Client: The target is a family I36 peptidase inhibitor from Actinomycetes, possibly just one domain of it.

Target sequence: MASLAIPACASGWLCLWEDANGGGRRLIFQSEGWQSLVPYGFERKTSSWRNNQPCSDAAILGDGAGGVLNLGDCAYGASMGSWDNRAVDVGA

Starting nanobody, numbered sequentially along the chain: QVQLVESGGGLVQAGGSLRLSCAASGFTSDNVMYWWYRQAPGKEREWVAAIYLLYNKKWYADSVKGRFTISRDNAKNTVYLQMNSLKPEDTAVYYCNVNIFDSSGLSTQYWGQGTQVTVSA

Computed backbone of the complex, before any changes:
């Protein structure tokens, strides 16, 4: 069942998961730039995230229609509310 | 009421330069992300450049890297797009967009009216 521990995400990385609570397939990002999730088959699949980049490095998700979500720095989102399964690109 | 007004568009020869301005009013937060988008006739609107003001973090589409520069005026609520080495393929209506973040990271977006850029061969 659901883990109580914060899911692993290496220091310096942004991690996105397919399921809530760090479940399912994981993608990791460290590179600068605005990147599409489509090449990874991950568009509209993100349900949880952890931003373990240096605190002061925002991570931003985009919906492809001009909307964005600021994930914040040094933070973890176990679920995503209205942004569940919505993101199509990312800026780390 | 938030408003964005683009200006600086026009007709220019290939290889030339233009600077677009996006003058914003109705908010005073730096926890915002500005975008420049463009739309050519018969094509989908595509992003070109972005700046997150609070972190002064910038992104560029691959098609414009090295030619376009996004910047802000420290004294005014204005964002610029400096477009150098223009090509006919850059011909489009250019739109300014701002996303204003709340404390939870959710945003409200606003769009300007657009400014036409036409690059002749």
């Amino acid at each position: 069942m659901a883990s109580l521990a914060i899911p692993a995400c290496a220091s310096g990385w942004l991690c996105l998961w397919e399921d809530a609570n760090g479940g399912g397939r994981r993608l990791i990002f460290q590179s600068e730039g605005w990147q599409s999730l489509v090449p990874y088959g991950f568009e509209r699949k993100t349900s949880s995230w952890r931003n373990n980049q240096p605190c002061s490095d925002a991570a931003i998700l985009g919906d492809g229609a001009g909307g964005v979500l600021n994930l914040g720095d040094c933070a973890y989102g176990a679920s995503m509310g209205s942004w569940d399964n919505r993101a199509v690109d990312v800026g780390a | 009421q938030v408003q964005l007004v683009e200006s600086g568009g026009g007709l220019v020869q290939a290889g030339g330069s233009l600077r677009l301005s996006c003058a914003a009013s109705g908010f005073t937060s730096d926890n915002v992300m500005y975008w420049w988008y463009r739309q050519a006739p018969g094509k989908e609107r595509e992003w070109v450049a972005a700046i997150y003001l609070l972190y002064n973090k910038k992104w560029y589409a691959d098609s414009v890297k090295g030619r376009f520069t996004i910047s802000r005026d420290n004294a005014k609520n204005t964002v610029y797009l400096q477009m150098n080495s223009l090509k006919p393929e850059d011909t489009a209506v250019y739109y300014c967009n701002v996303n204003i973040f709340d404390s939870s990271g959710l945003s409200t977006q606003y769009w300007g009216q657009g400014t036409q850029v036409t690059v002749s061969a």

Consultant: All the structures and binding effects here come from computation rather than measurement.

Client: Is the p.Phe101Tyr design predicted to bind the target more tightly than the starting nanobody, our baseline?

Consultant: No, far less tightly. Phe101, in the binder's CDR3, lies against Val68, Leu69 and Asn70 on a target strand. With tyrosine, no reliable bound arrangement emerges. The only addition is a hydroxyl, so the ring may occupy a spot with no room or partner for a polar tip.

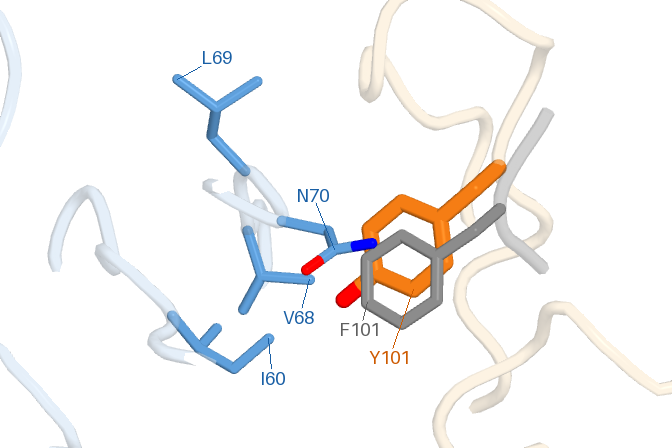
Close-up of p.Phe101Tyr, with the old side chain gray, the new one orange, and target Ile60, Val68, Leu69 and Asn70 blue. These views use one predicted model apiece and draw its polar contacts as dashes; the text follows the consensus of the predictions, so the two can differ.

Client: What's p.Gln109Tyr likely to do to binding?

Consultant: Likely diminish it greatly. Gln109, also in CDR3, hydrogen-bonds to the backbone of target Ala65 and touches Gly66. Tyrosine rests on Gly66 and Gly67 without that bond. A bulky ring may fit poorly against this glycine-rich loop, which offers mostly backbone.

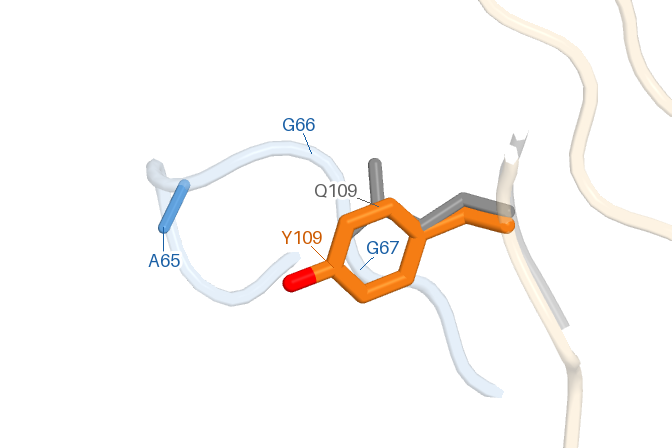
The p.Gln109Tyr substitution beside target Ala65, Gly66 and Gly67.

Client: Hypothetically, would p.Met33Phe make this binder worse or better at binding?

Consultant: Better, by prediction, and it becomes the baseline. Met33 in CDR1 touches target Trp34 and Ile60; phenylalanine keeps both and also reaches Val68. A flat, nonpolar ring plausibly fills this hydrophobic patch more completely. Elsewhere, binder Trp35 settles against target Gly66, and both Trp35 and framework Tyr37 gain hydrogen bonds to that glycine's backbone, while binder Gln109 loses its bond to Ala65.

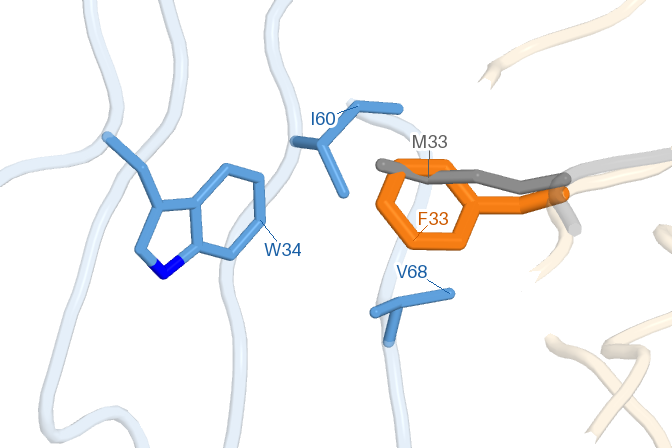
The p.Met33Phe substitution with target Trp34, Ile60 and Val68.

Client: Up, down, or flat: predicted binding after p.Asn99Ile?

Consultant: Down. Asn99 in CDR3 hydrogen-bonds to the backbone of target Gly66 and Val68. Isoleucine still touches Val68 but cannot supply those bonds, and binder Gly105 and Ser107 lose theirs to the same strand. New contacts from binder Tyr55 and Trp59 apparently don't compensate. I infer that the amide helps align CDR3 with the strand, so we keep it.

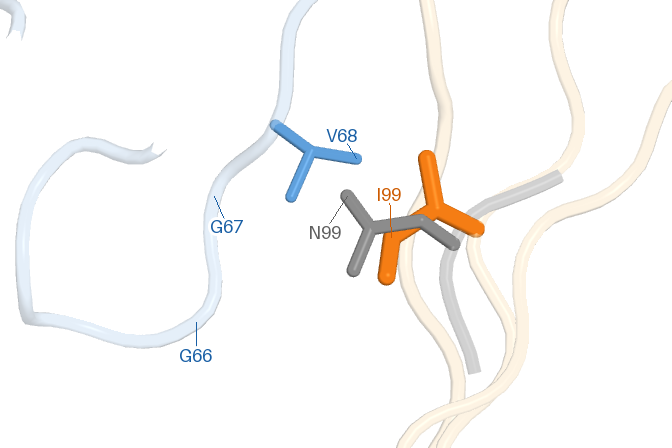
The p.Asn99Ile substitution near target Gly66, Gly67 and Val68.

Client: Tell me whether p.Phe33Trp improves the predicted affinity.

Consultant: No, it drops sharply. Tryptophan keeps target Ile60 and gains a hydrogen bond to Asn70, but gives up Trp34 and Val68. Binder Trp35 and Tyr37 also lose their bonds to target Gly66. The larger ring seems unable to sit where phenylalanine does, disturbing its neighbors too.

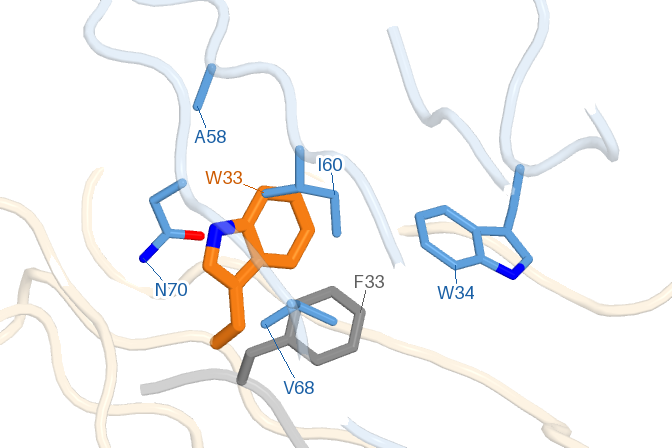
The p.Phe33Trp substitution among target Trp34, Ala58, Ile60, Val68 and Asn70.

Client: Does p.Gln109Pro weaken binding?

Consultant: No, predicted binding looks about the same, and the baseline stays. Gln109 now lies along target Gly66 and Gly67, whereas proline only grazes Gly66. Binder Asn97 and Trp111 pick up contact with Gly66, and Phe101 with Ile60, while the salt bridge from binder Lys57 to target Asp57 disappears. These shifts may offset one another; glutamine itself appears dispensable.

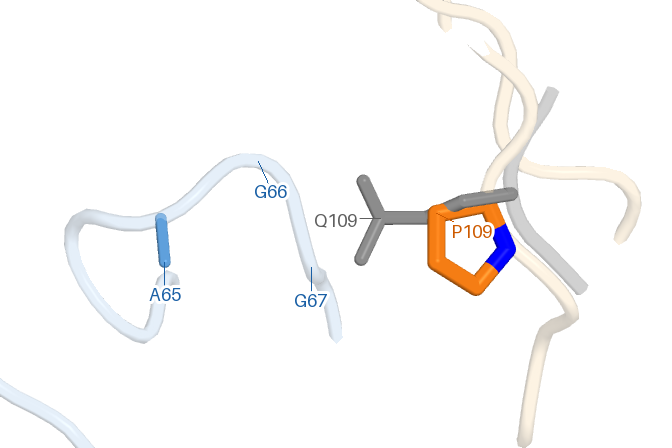
The p.Gln109Pro substitution alongside target Ala65, Gly66 and Gly67.

Client: Does the p.Ser107Ala design bind more tightly than the baseline?

Consultant: No, about as tightly in the prediction, so it isn't adopted. Ser107 in CDR3 hydrogen-bonds to the backbone of target Val68. Alanine merely brushes that residue, and binder Gln109 loses touch with target Gly67. The serine's bond seems to add little, perhaps because bonding to water is nearly as favorable for its hydroxyl.

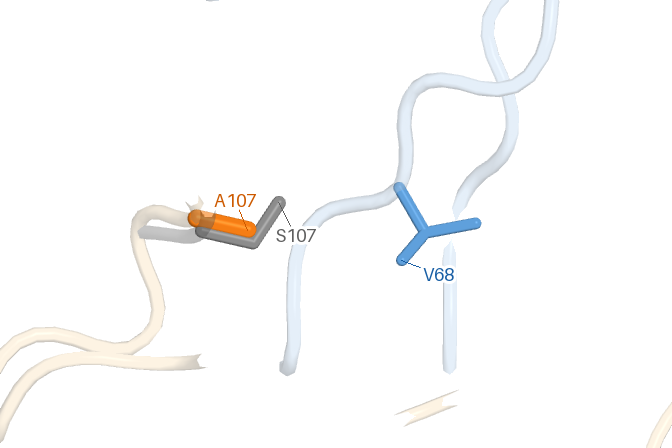
The p.Ser107Ala substitution next to target Val68.

Client: What's p.Gln109His likely to do?

Consultant: Likely diminish binding severely. Glutamine's contact with target Gly66 and Gly67 gives way to a complex that can't be modelled with confidence. Since tyrosine also fares badly and compact proline is tolerated, an aromatic ring may be hard to accommodate beside this loop.

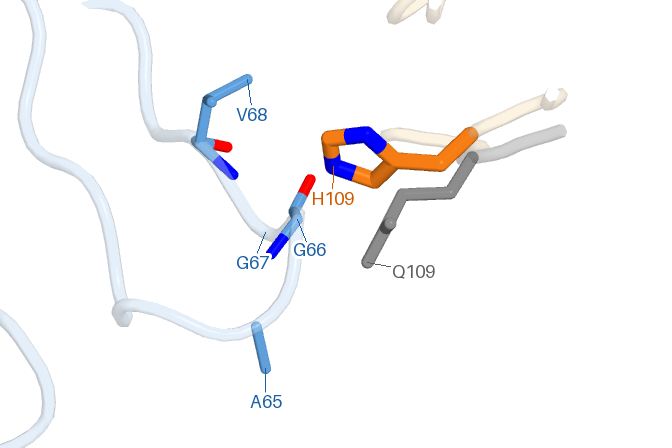
The p.Gln109His substitution with target Ala65, Gly66, Gly67 and Val68.

Client: Would p.Ser104Gln, hypothetically, make binding worse or better?

Consultant: Neither, as far as the predictions show, and serine stays. Residue 104 in CDR3 makes only glancing contact with target Asn70, before and after. It probably sits at the rim, where a longer polar side chain can point into water.

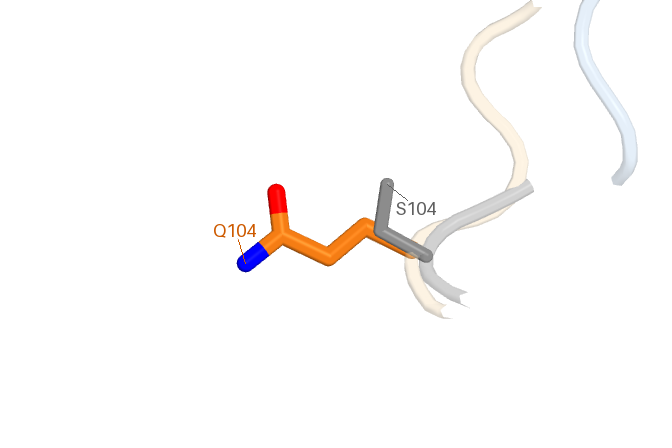
The p.Ser104Gln substitution, with no target residue close enough to draw.

Client: Up, down, or flat after p.Asn56Asp?

Consultant: Predicted binding is flat, so the baseline holds. Neither asparagine nor aspartate at this CDR2 position makes lasting contact with the target. The added negative charge is presumably too far from the interface to matter much.

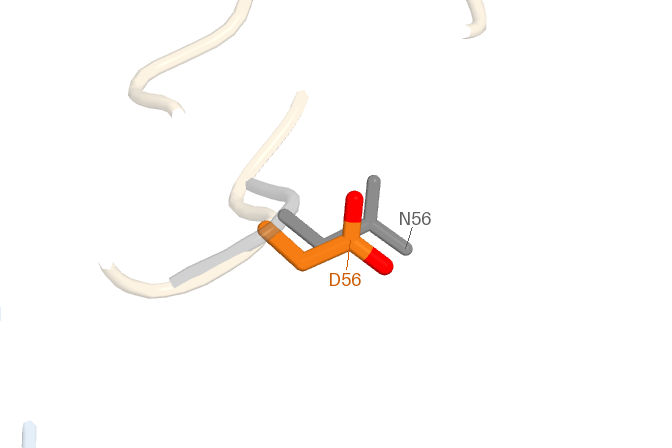
The p.Asn56Asp substitution, with no target residue near enough to show.

Client: Does p.Tyr55Lys improve affinity for the target?

Consultant: Yes, predicted affinity improves, and this is the new baseline. Tyr55 in CDR2 leans on target Ser56 and Ala58. Lysine retains those contacts, adds Asp57, hydrogen-bonds to the backbone of target Cys55 and Asp57, and forms a salt bridge with Asp73. A flexible chain ending in a positive charge suits these acidic loops and their backbone carbonyls. That seems to outweigh binder Lys57 losing its salt bridge to target Asp57 and its hydrogen bond to the Ala92 backbone.

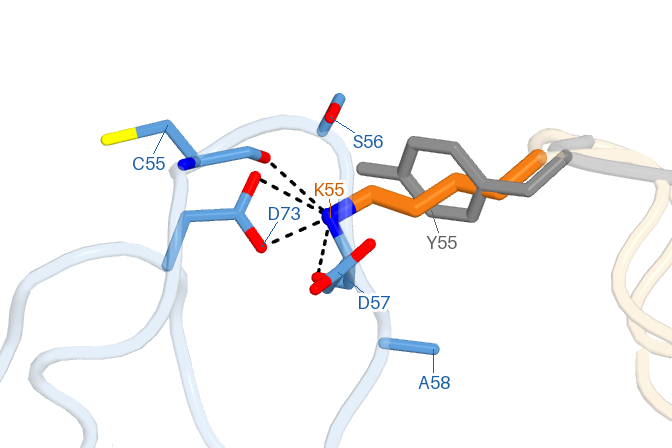
The p.Tyr55Lys substitution with target Cys55, Ser56, Asp57, Ala58 and Asp73.

Client: Does p.Ser107Leu weaken binding?

Consultant: Yes, drastically, according to the prediction. Leucine cannot make serine's hydrogen bond to target Val68, and the design finds no dependable position on the target. Alanine lacks that bond too and is tolerated, so size is the likelier problem: leucine may crowd the strand that CDR3 runs along.

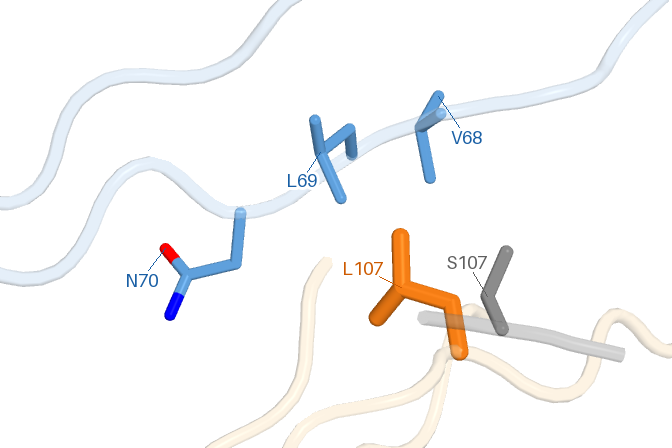
The p.Ser107Leu substitution beside target Val68, Leu69 and Asn70.

Client: With p.Gln109Glu, does the nanobody bind more tightly than the baseline?

Consultant: No, it is expected to bind far less tightly. Glutamine rests on target Gly66 and Gly67, but with glutamate the placement of the binder becomes uncertain. The two are nearly the same shape, which points to charge. A carboxylate may be unwelcome near the loop's backbone carbonyls, a cost that neutral proline would avoid.

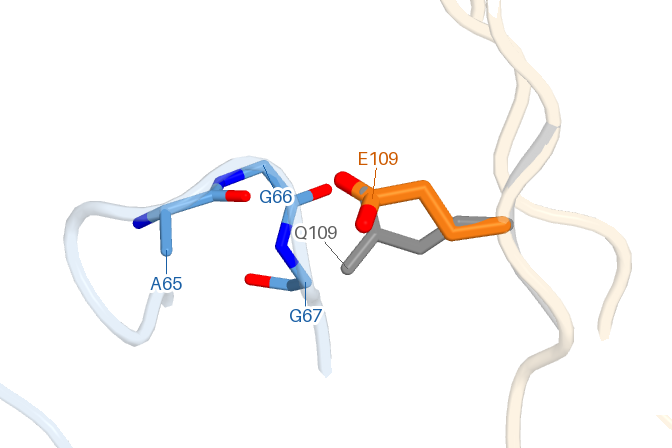
The p.Gln109Glu variant laid onto the earlier design's pose, near target Ala65, Gly66 and Gly67.

Client: What's the likely effect of p.Phe101Asn?

Consultant: Likely much diminished binding. The ring that covers target Val68, Leu69 and Asn70 is gone, and no convincing complex is predicted. A small polar amide probably cannot replace that broad nonpolar surface.

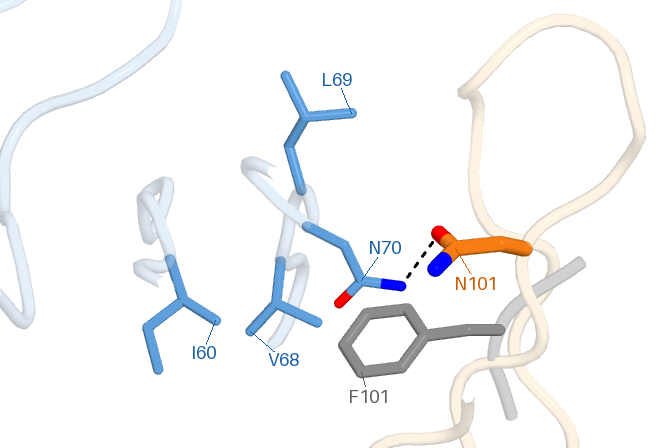
The p.Phe101Asn substitution with target Ile60, Val68, Leu69 and Asn70.

Client: Hypothetically, would p.Phe101Arg be worse or better for binding?

Consultant: Far worse in the prediction. Arginine has the length to span phenylalanine's stretch of the target strand, yet it yields no trustworthy binding mode. It would bring a charge into largely hydrophobic surroundings. Together with tyrosine and asparagine, it suggests that this site disfavors polar groups whatever their size.

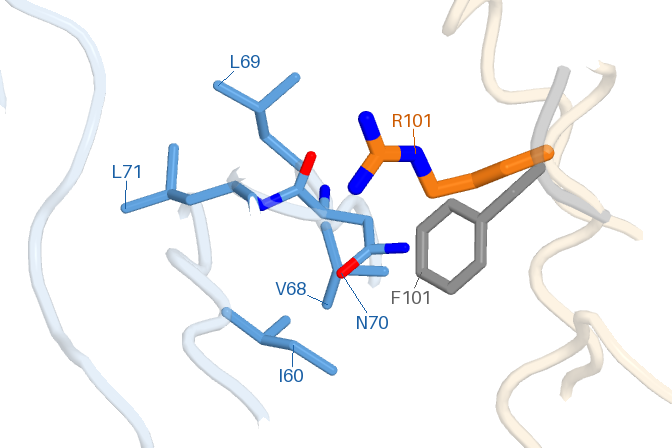
The p.Phe101Arg variant laid onto the earlier design's pose, with target Ile60, Val68, Leu69, Asn70 and Leu71.

Client: Is computed binding up, down, or flat with p.Phe33Tyr?

Consultant: Down, a long way. Phenylalanine nestles among target Trp34, Ile60 and Val68, while the tyrosine design has no well-defined fit. Its hydroxyl may clash or be buried without a partner. Like tryptophan, tyrosine is both larger and more polar than phenylalanine, so either property could be responsible.

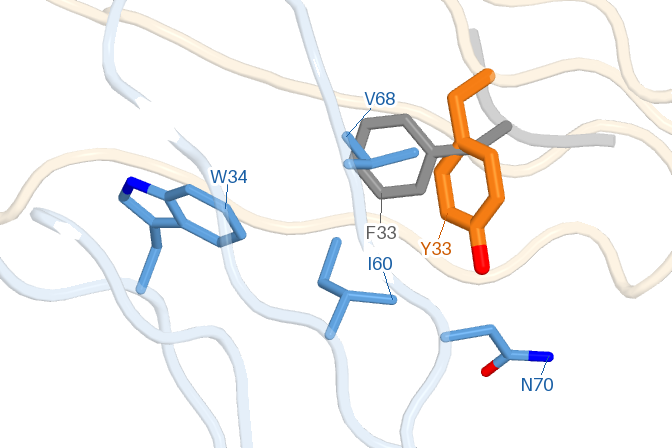
The p.Phe33Tyr substitution among target Trp34, Ile60, Val68 and Asn70.

Client: Tell me whether p.Asn99Thr improves affinity.

Consultant: No, predicted affinity drops steeply, and the modelled complex is unreliable. Threonine is polar, but probably too short to reproduce asparagine's hydrogen bonds to the backbone of target Gly66 and Val68. Isoleucine also does worse than asparagine, which suggests the amide's geometry matters. The contacts don't explain why threonine suffers more.

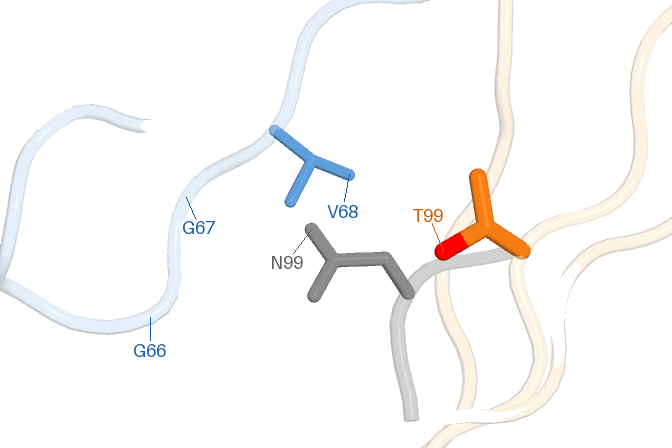
The p.Asn99Thr substitution near target Gly66, Gly67 and Val68.

Client: Which design is best overall?

Consultant: The one carrying p.Met33Phe+p.Tyr55Lys. It is predicted to bind far better than the starting nanobody, with a confidently modelled interface.

Its sequence is: QVQLVESGGGLVQAGGSLRLSCAASGFTSDNVFYWWYRQAPGKEREWVAAIYLLKNKKWYADSVKGRFTISRDNAKNTVYLQMNSLKPEDTAVYYCNVNIFDSSGLSTQYWGQGTQVTVSA

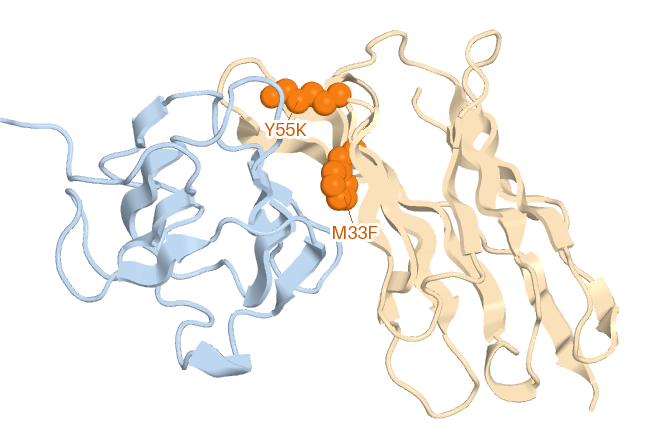
The whole final complex, with the target pale blue, the binder pale orange, and the side chains that differ from the start as orange spheres.

Client: What does this target want from a binder?

Consultant: The predictions favor nonpolar aromatic cover for its hydrophobic strands: phenylalanine at binder position 33, against target Trp34, Ile60 and Val68, and at 101, against Val68, Leu69 and Asn70. Binder Trp35, Trp47 and Trp59 also surround target Trp34, and Tyr52 hydrogen-bonds to Asn70, though none of these is varied here.

They also favor hydrogen bonds to the target's exposed backbone from Gly66 to Asn70. Asparagine is preferred at binder position 99, with Trp35, Tyr37 and Gly105 bonding to the same stretch. At the acidic loops around target Asp57 and Asp73, they favor lysine at binder position 55.

On the binder, position 107 is best kept small, as serine or alanine, and 109 accepts glutamine or proline, while 56 and 104 tolerate the polar substitutions tried. The predictions argue against larger, more polar rings at 33, polar or charged groups at 101, isoleucine or threonine at 99, bulk at 107, and aromatic rings or negative charge at 109.